# Side-chain replacements in a minibinder against a Luteimonas YaeQ family protein

Target, a YaeQ family protein from Luteimonas: MAANATVVKAELQVSDMDRHYYATHNLTLAQHPSETDLRLMVRLVAFALYADDRLEFGRGLGDEDEPALYRRAYTGETELWIDIGQPDETRIKKASARAGQVVVINYGGRASDIWWEKIGSALTRLKNLTVLALPEDAIEALPEIGERGMRLNALIQDRELQLMGDRGSVAMRPVERMVPR

Starting minibinder: MSKLTKEEKKKARKLYEEAVQELADEGIPVNPLAVYGKIAEKQSPKAAFRFGYASNSMMIAYLKERR

The predicted pose of the binder on its target:
């Protein structure tokens, strides 16, 4: 844990009826001073959508060689690389070459739309890339349901996520800007 | 966020069991979303989460037993 980071703990129940994955995860996240409450909660959304017993958080500050979340095979290669926000084309292409599958969890409303308009056509050749945009209106409540010690219930069915906590709930349908070909 | 008391855990189990029976009566397969919905019909929003979260632990165990 970095000396400046706030420790955030989340008990996350995942009921993913699309994948038939059901588990409770006890998560500890470091929130660095530069990370917004919204981005922290988007990390939890990404975790729920791709939940797996071997899914892990990176250090969370956009290090060139470290994803926001990842899953490694037992043999060491990266199976899944998840980035959050608006990574540049170079980073996405590097991730695509290094991992079996790459996911970008894109958010930010108008800024995310501009990002996608700028780089989307250059990424169409990548065969292992998924880009999901989180609807702006659906995520406005995300920071409000977070707290330093939280219990969250994530229910996923028909590609819709309902994320519920003591302080409120958020429902969203991630928009597929790109899926693997 | 506080732990559920012994009485609250008992109530959560009762609400879960009632939800399962109601879904069966309606011919709806038991699933986490449907169970939460039944509990939310009967509780304030805040209470619905507390009891639904506890009930979802039971549902997770139930779904893991199915093969």

The site lay mostly on target strands, around Glu11 to Ser15, Tyr22, Ala23, Arg151 to Asn153 and Met164, with Met17 and Asp166 in adjoining loops. The binder covered it with its second and third helices and its N-terminus.

All structures and binding effects described here were computed, and none was measured. Each variant was built from and compared with the baseline, the best design up to that point.

## Y53R

Binder Tyr53 hydrogen-bonded to target Glu11 and, through its backbone, to Gln13, while packing against both and against Arg151, Leu152 and Asn153. With arginine here, predicted affinity was lower.

No reliable pose emerged. Arginine might have paired with Glu11, but it probably lacked the flat ring this surface suited and brought positive charge near Arg151.

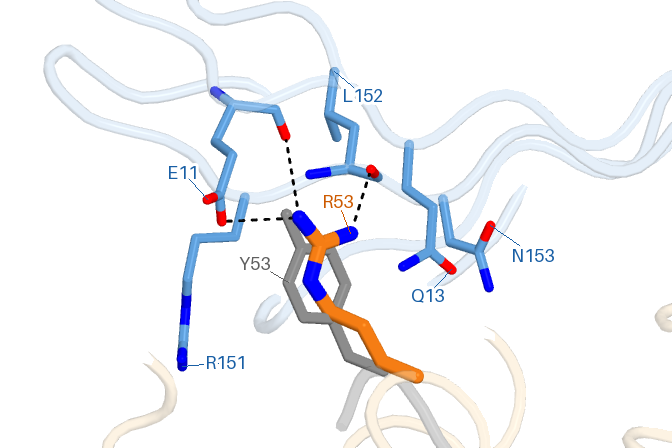
Y53R near target Glu11, Gln13 and Arg151, with the old side chain gray, the new one orange and target residues blue. Dashes in these pictures mark polar contacts in a single prediction; the description keeps to bonds found in a majority of the models.

## P32N

Pro32, in the binder's second helix, rested against target Ser15 and Met17. Replacing it with asparagine was computed to be unfavorable.

The binder's placement became uncertain. Proline restrains the backbone and offers a compact nonpolar surface, and either property may have been missed.

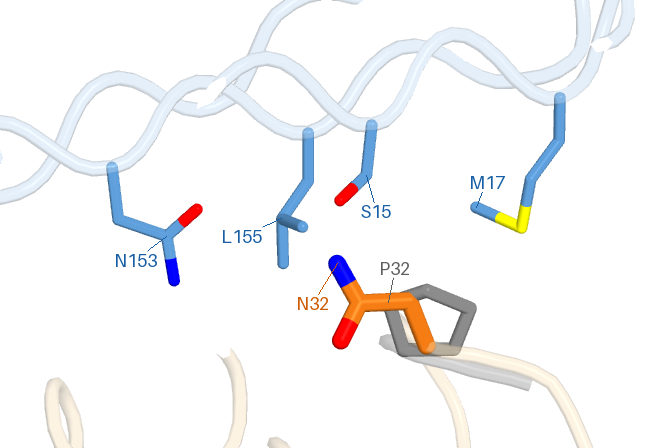
P32N overlaid on the baseline pose, near target Ser15 and Met17.

## G37R and K64R

Binder Gly37 had no stable target contact, and Lys64, in the third helix, only grazed target Tyr22 and Ala23. Changing both to arginine was expected to enhance affinity, and this variant became the baseline.

Arg37 just reached target Gln162. Arg64 packed against Tyr22 and Ala23, hydrogen-bonded to the Tyr22 backbone and formed a salt bridge with target Asp53. Its broad guanidinium group can serve several partners at once, a plausible source of the gain, although the replacements were not tested separately.

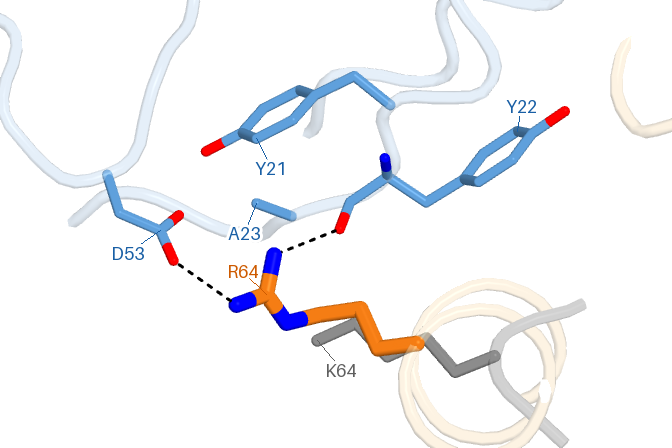
K64R beside target Tyr22, Ala23 and Asp53.

## S2Q and P32D

Binder Ser2 brushed target Arg151, while Pro32 still lay against Ser15 and Met17. The predicted effect of glutamine and aspartate at these positions was strongly negative.

The complex could not be modelled with confidence. As with asparagine, a polar group at position 32 may have been a poor substitute for the proline ring, but S2Q could also have contributed.

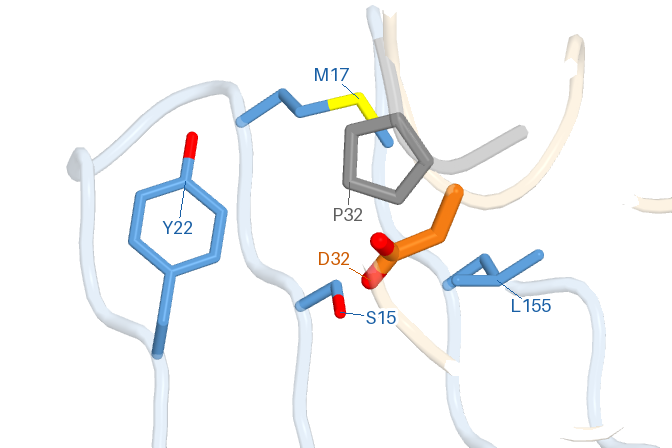
P32D overlaid on the baseline pose, near target Ser15, Met17 and Tyr22.

## F49V

Phe49, in the binder's third helix, lay across target Arg151, Met164, Gly165 and Asp166. Predicted affinity was much lower with valine.

No dependable binding mode remained. Valine is also hydrophobic, but was probably too short to cover a patch that the phenyl ring had spanned.

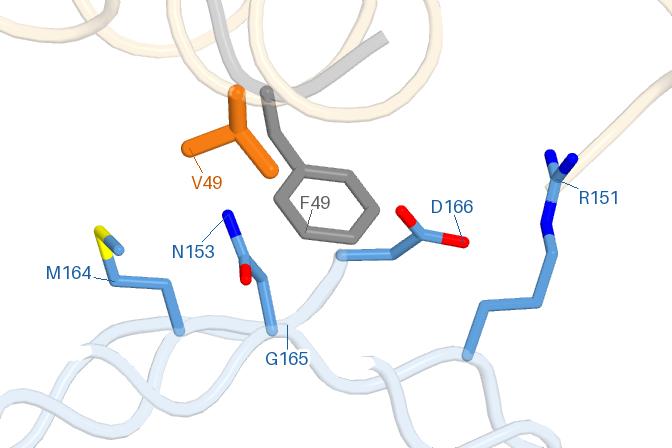
F49V near target Arg151, Met164, Gly165 and Asp166.

## K42R and R64K

Binder Lys42 made no consistent target contact, whereas Arg64 engaged target Tyr22, Ala23 and Asp53. Swapping the two residue types was computed to be unfavorable.

Arg42 found no steady partner, and Lys64 lost the hydrogen bond and salt bridge, keeping only a faint touch on Tyr22 and Ala23. Since Arg37 was still present, this strengthened the inference that position 64 benefited from arginine's reach and shape, beyond its charge.

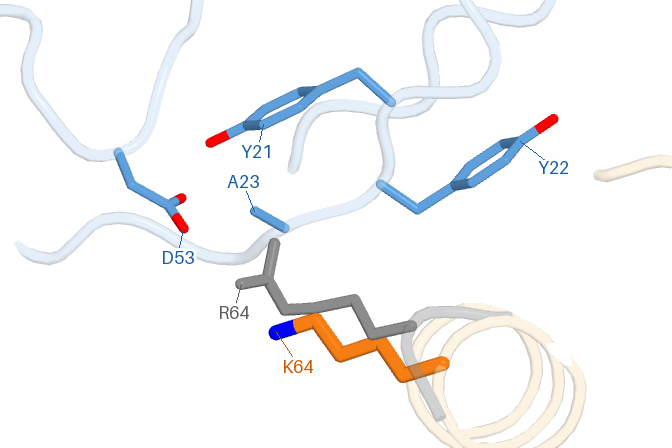
R64K beside target Tyr22, Ala23 and Asp53.

## Y53H and I60Q

Binder Tyr53 bridged target Glu11 and Arg151, and Ile60 packed against Gln13, Tyr22 and Ala23. Introducing histidine and glutamine was expected to reduce affinity sharply.

The resulting pose was unreliable. Histidine may have been too short to reach Glu11, and glutamine too polar for isoleucine's place, but their effects could not be separated.

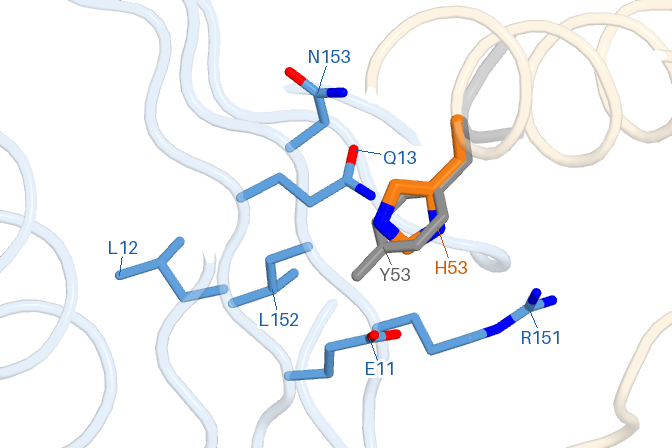
Y53H near target Glu11, Gln13 and Arg151.

## L33F and S57I

Binder Leu33 contacted target Met17 and Leu155, while Ser57 hydrogen-bonded to Gln13. Together, phenylalanine and isoleucine had a strongly negative predicted effect.

The binder had no well-defined position. The larger ring may have crowded its neighbors, or isoleucine may have suited the polar surroundings of Gln13 poorly.

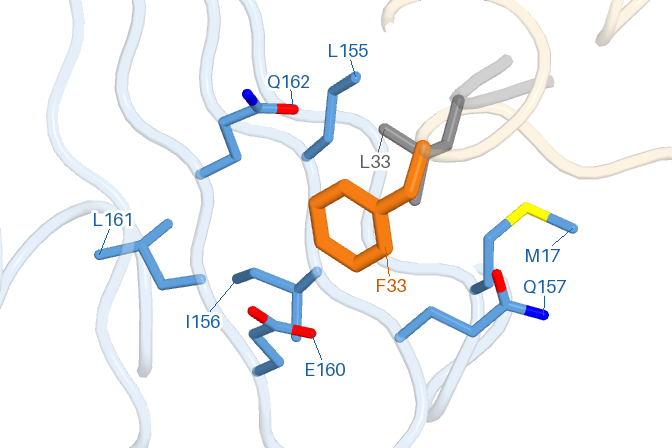
L33F near target Met17, Leu155 and Gln157.

## Y53R and S57N

Binder Tyr53 and Ser57, a helical turn apart, both hydrogen-bonded to target Gln13, the tyrosine through its backbone. With arginine and asparagine in their places, predicted affinity was far lower.

Again no trustworthy pose was found. Y53R had already been unfavorable alone in the starting design, so this variant said little about asparagine at position 57.

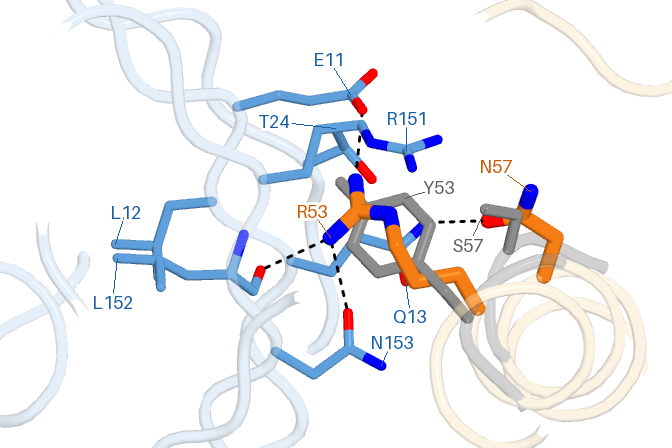
Y53R and S57N near target Glu11, Gln13, Thr24 and Arg151.

## N56I

Binder Asn56 hydrogen-bonded to target Gln13, Ser15 and Asn153, and also packed against Gln13. Isoleucine was computed to be highly unfavorable.

The model no longer settled on a binding mode. An amide can both donate and accept hydrogen bonds, whereas isoleucine's side chain does neither and probably left polar target groups covered but unpaired.

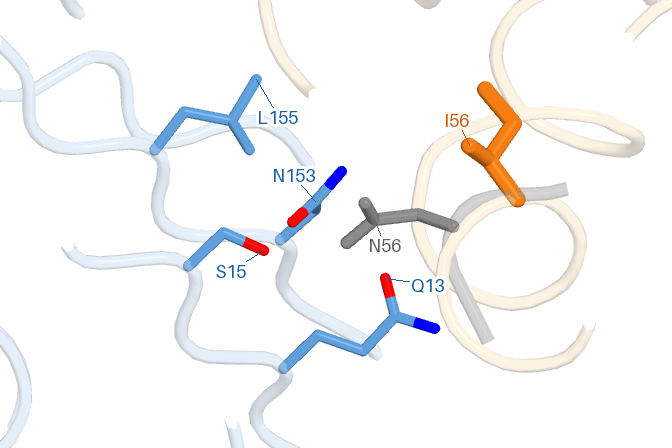
N56I overlaid on the baseline pose, among target Gln13, Ser15 and Asn153.

## I60K and R64F

Binder Ile60 and Arg64 shared the surface of target Tyr22 and Ala23, with Arg64 also reaching Asp53. Lysine and phenylalanine at these positions were expected to reduce affinity greatly.

The new contacts could not be assigned reliably. Lysine put a charge at a packing position, and phenylalanine could supply neither of arginine's polar interactions, so either may have been responsible.

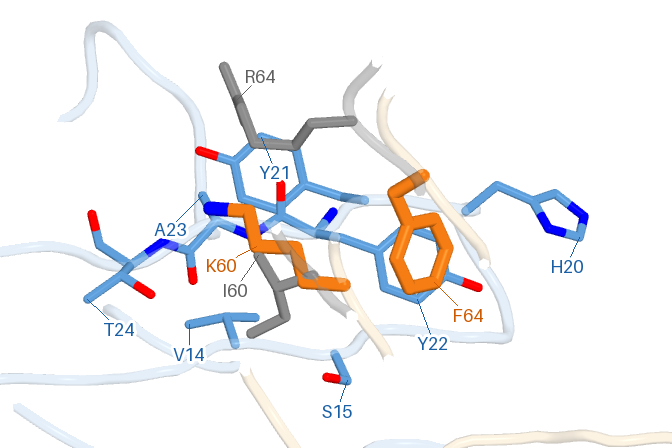
I60K and R64F overlaid on the baseline pose, near target Tyr21, Tyr22 and Ala23.

## I60W

Here binder Ile60, lying against target Gln13, Tyr22 and Ala23, was replaced alone. The predicted effect of tryptophan was large and negative.

The docking arrangement became doubtful, perhaps because the bulky indole did not fit between helix and strands. Along with the glutamine and lysine variants, this suggested a need for a medium-sized nonpolar side chain.

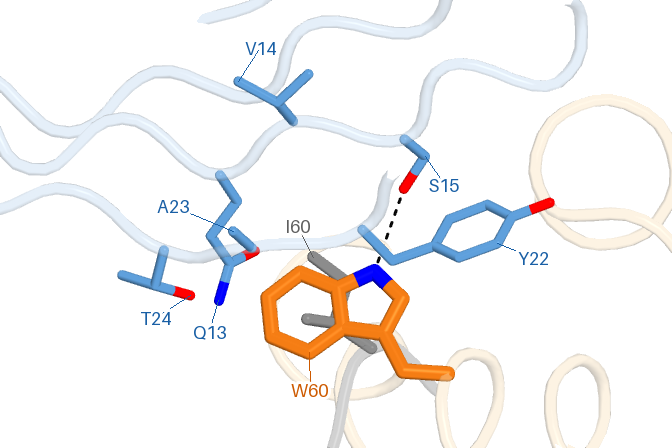
I60W near target Gln13, Tyr22 and Ala23.

## S57Q and R67Q

Binder Ser57 hydrogen-bonded to target Gln13, and the C-terminal Arg67 made marginal contact with target Asp53. Predicted affinity was higher with glutamine at both positions, and both replacements entered the baseline.

Gln57 gave up the hydrogen bond and only skimmed Gln13 and Thr24, while Gln67 hydrogen-bonded to the backbone of target His20. That bond may have helped, but neither replacement could be credited individually.

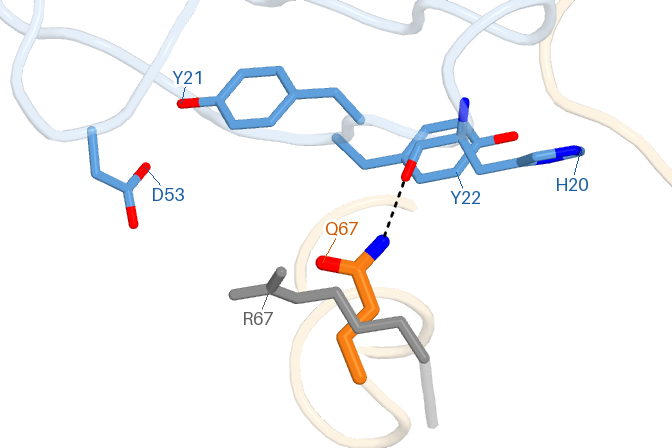
R67Q near target His20, Tyr22 and Asp53.

## S2E

Ser2, in the binder's N-terminal loop, made only glancing contact with target Arg151. Glutamate was computed to be strongly favorable and was carried forward.

Glu2 had no stable target contact. Elsewhere, binder Tyr36 gained packing against target Leu155, and Asn56 lost its contacts with Gln13. These shifts did not explain so large a gain. Longer-range attraction between Arg151 and a less positively charged binder was one possibility.

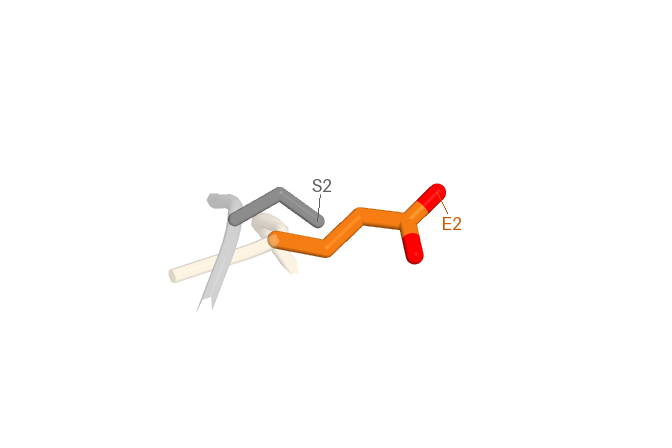
S2E, with no target residue close enough to be drawn.

## Q57L

In this baseline, binder Gln57 lightly touched target Glu11 and Gln13. Leucine was expected to reduce affinity substantially.

Leu57 grazed Gln13 and Thr24, and binder Asn56 regained a hydrogen bond to Gln13, so the contacts gave no clear explanation. Serine and glutamine had both been tolerated, while leucine and the isoleucine-containing variant had fared poorly, hinting at a preference for polarity.

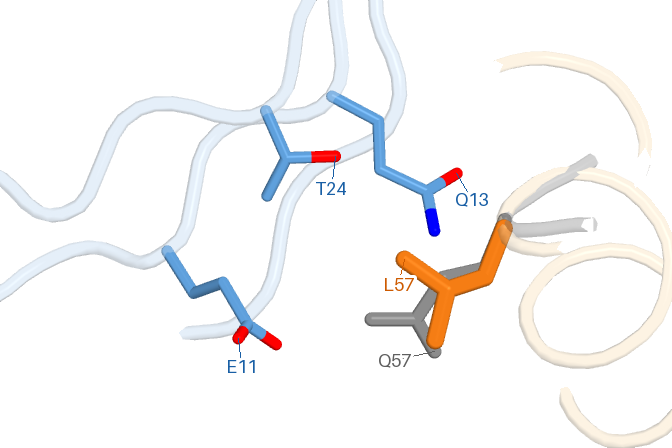
Q57L near target Glu11, Gln13 and Thr24.

## Y53W

Binder Tyr53 still hydrogen-bonded to target Glu11 and Gln13 and packed against them, Arg151 and Leu152. With tryptophan, predicted affinity was much lower.

Trp53 kept the backbone bond to Gln13 and most of the packing, but lost the Glu11 hydrogen bond and the Leu152 contact. Binder Tyr36 also left target Leu155, and renewed bonds from Asn56 to Gln13 and Ser15 did not compensate. Like arginine and histidine, tryptophan probably could not reproduce tyrosine's combination of ring shape and hydroxyl position.

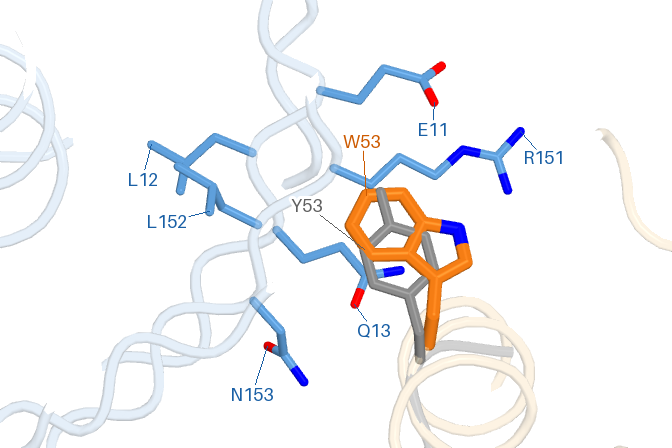
Y53W near target Glu11, Gln13, Arg151 and Leu152.

## The final design

The best design carried S2E, G37R, S57Q, K64R and R67Q. Its interface was modelled with confidence, and its predicted affinity was far higher than that of the starting binder.

Final sequence: MEKLTKEEKKKARKLYEEAVQELADEGIPVNPLAVYRKIAEKQSPKAAFRFGYASNQMMIAYLRERQ

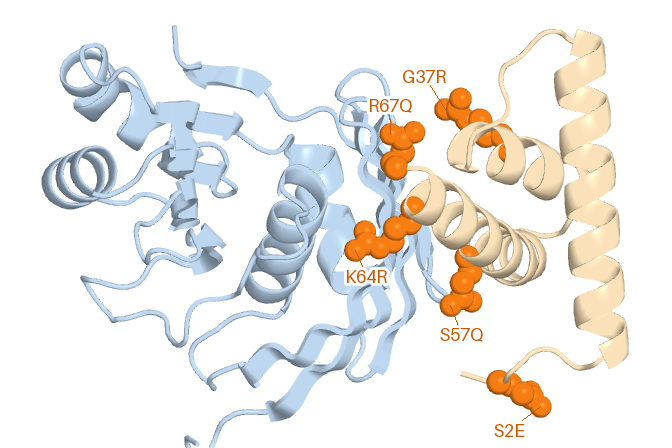
The final complex, with the target pale blue, the binder pale orange and side chains that differ from the start as orange spheres.

## What this target wants from a binder

The predictions favored a third helix matched closely to the target strands. Binder Phe49 supplied a broad ring over Arg151 and Met164, Tyr53 a ring and hydroxyl beside Glu11, and Asn56 an amide for Asn153. Ile60 provided moderate nonpolar bulk against Tyr22 and Ala23, and Arg64 linked the Tyr22 backbone to target Asp53.

In the second helix, the predictions favored keeping Pro32, with Leu33 and Tyr36 packing around target Met17, Leu155 and Met164. At the margins they favored glutamate at binder position 2 and a polar residue at 57, although neither preference was explained by direct contacts.

They argued against shrinking Phe49, replacing Tyr53, enlarging Ile60, making Pro32 polar or putting hydrophobic side chains at 56 and 57. Even chemically similar replacements, such as tryptophan for tyrosine, were computed to be costly.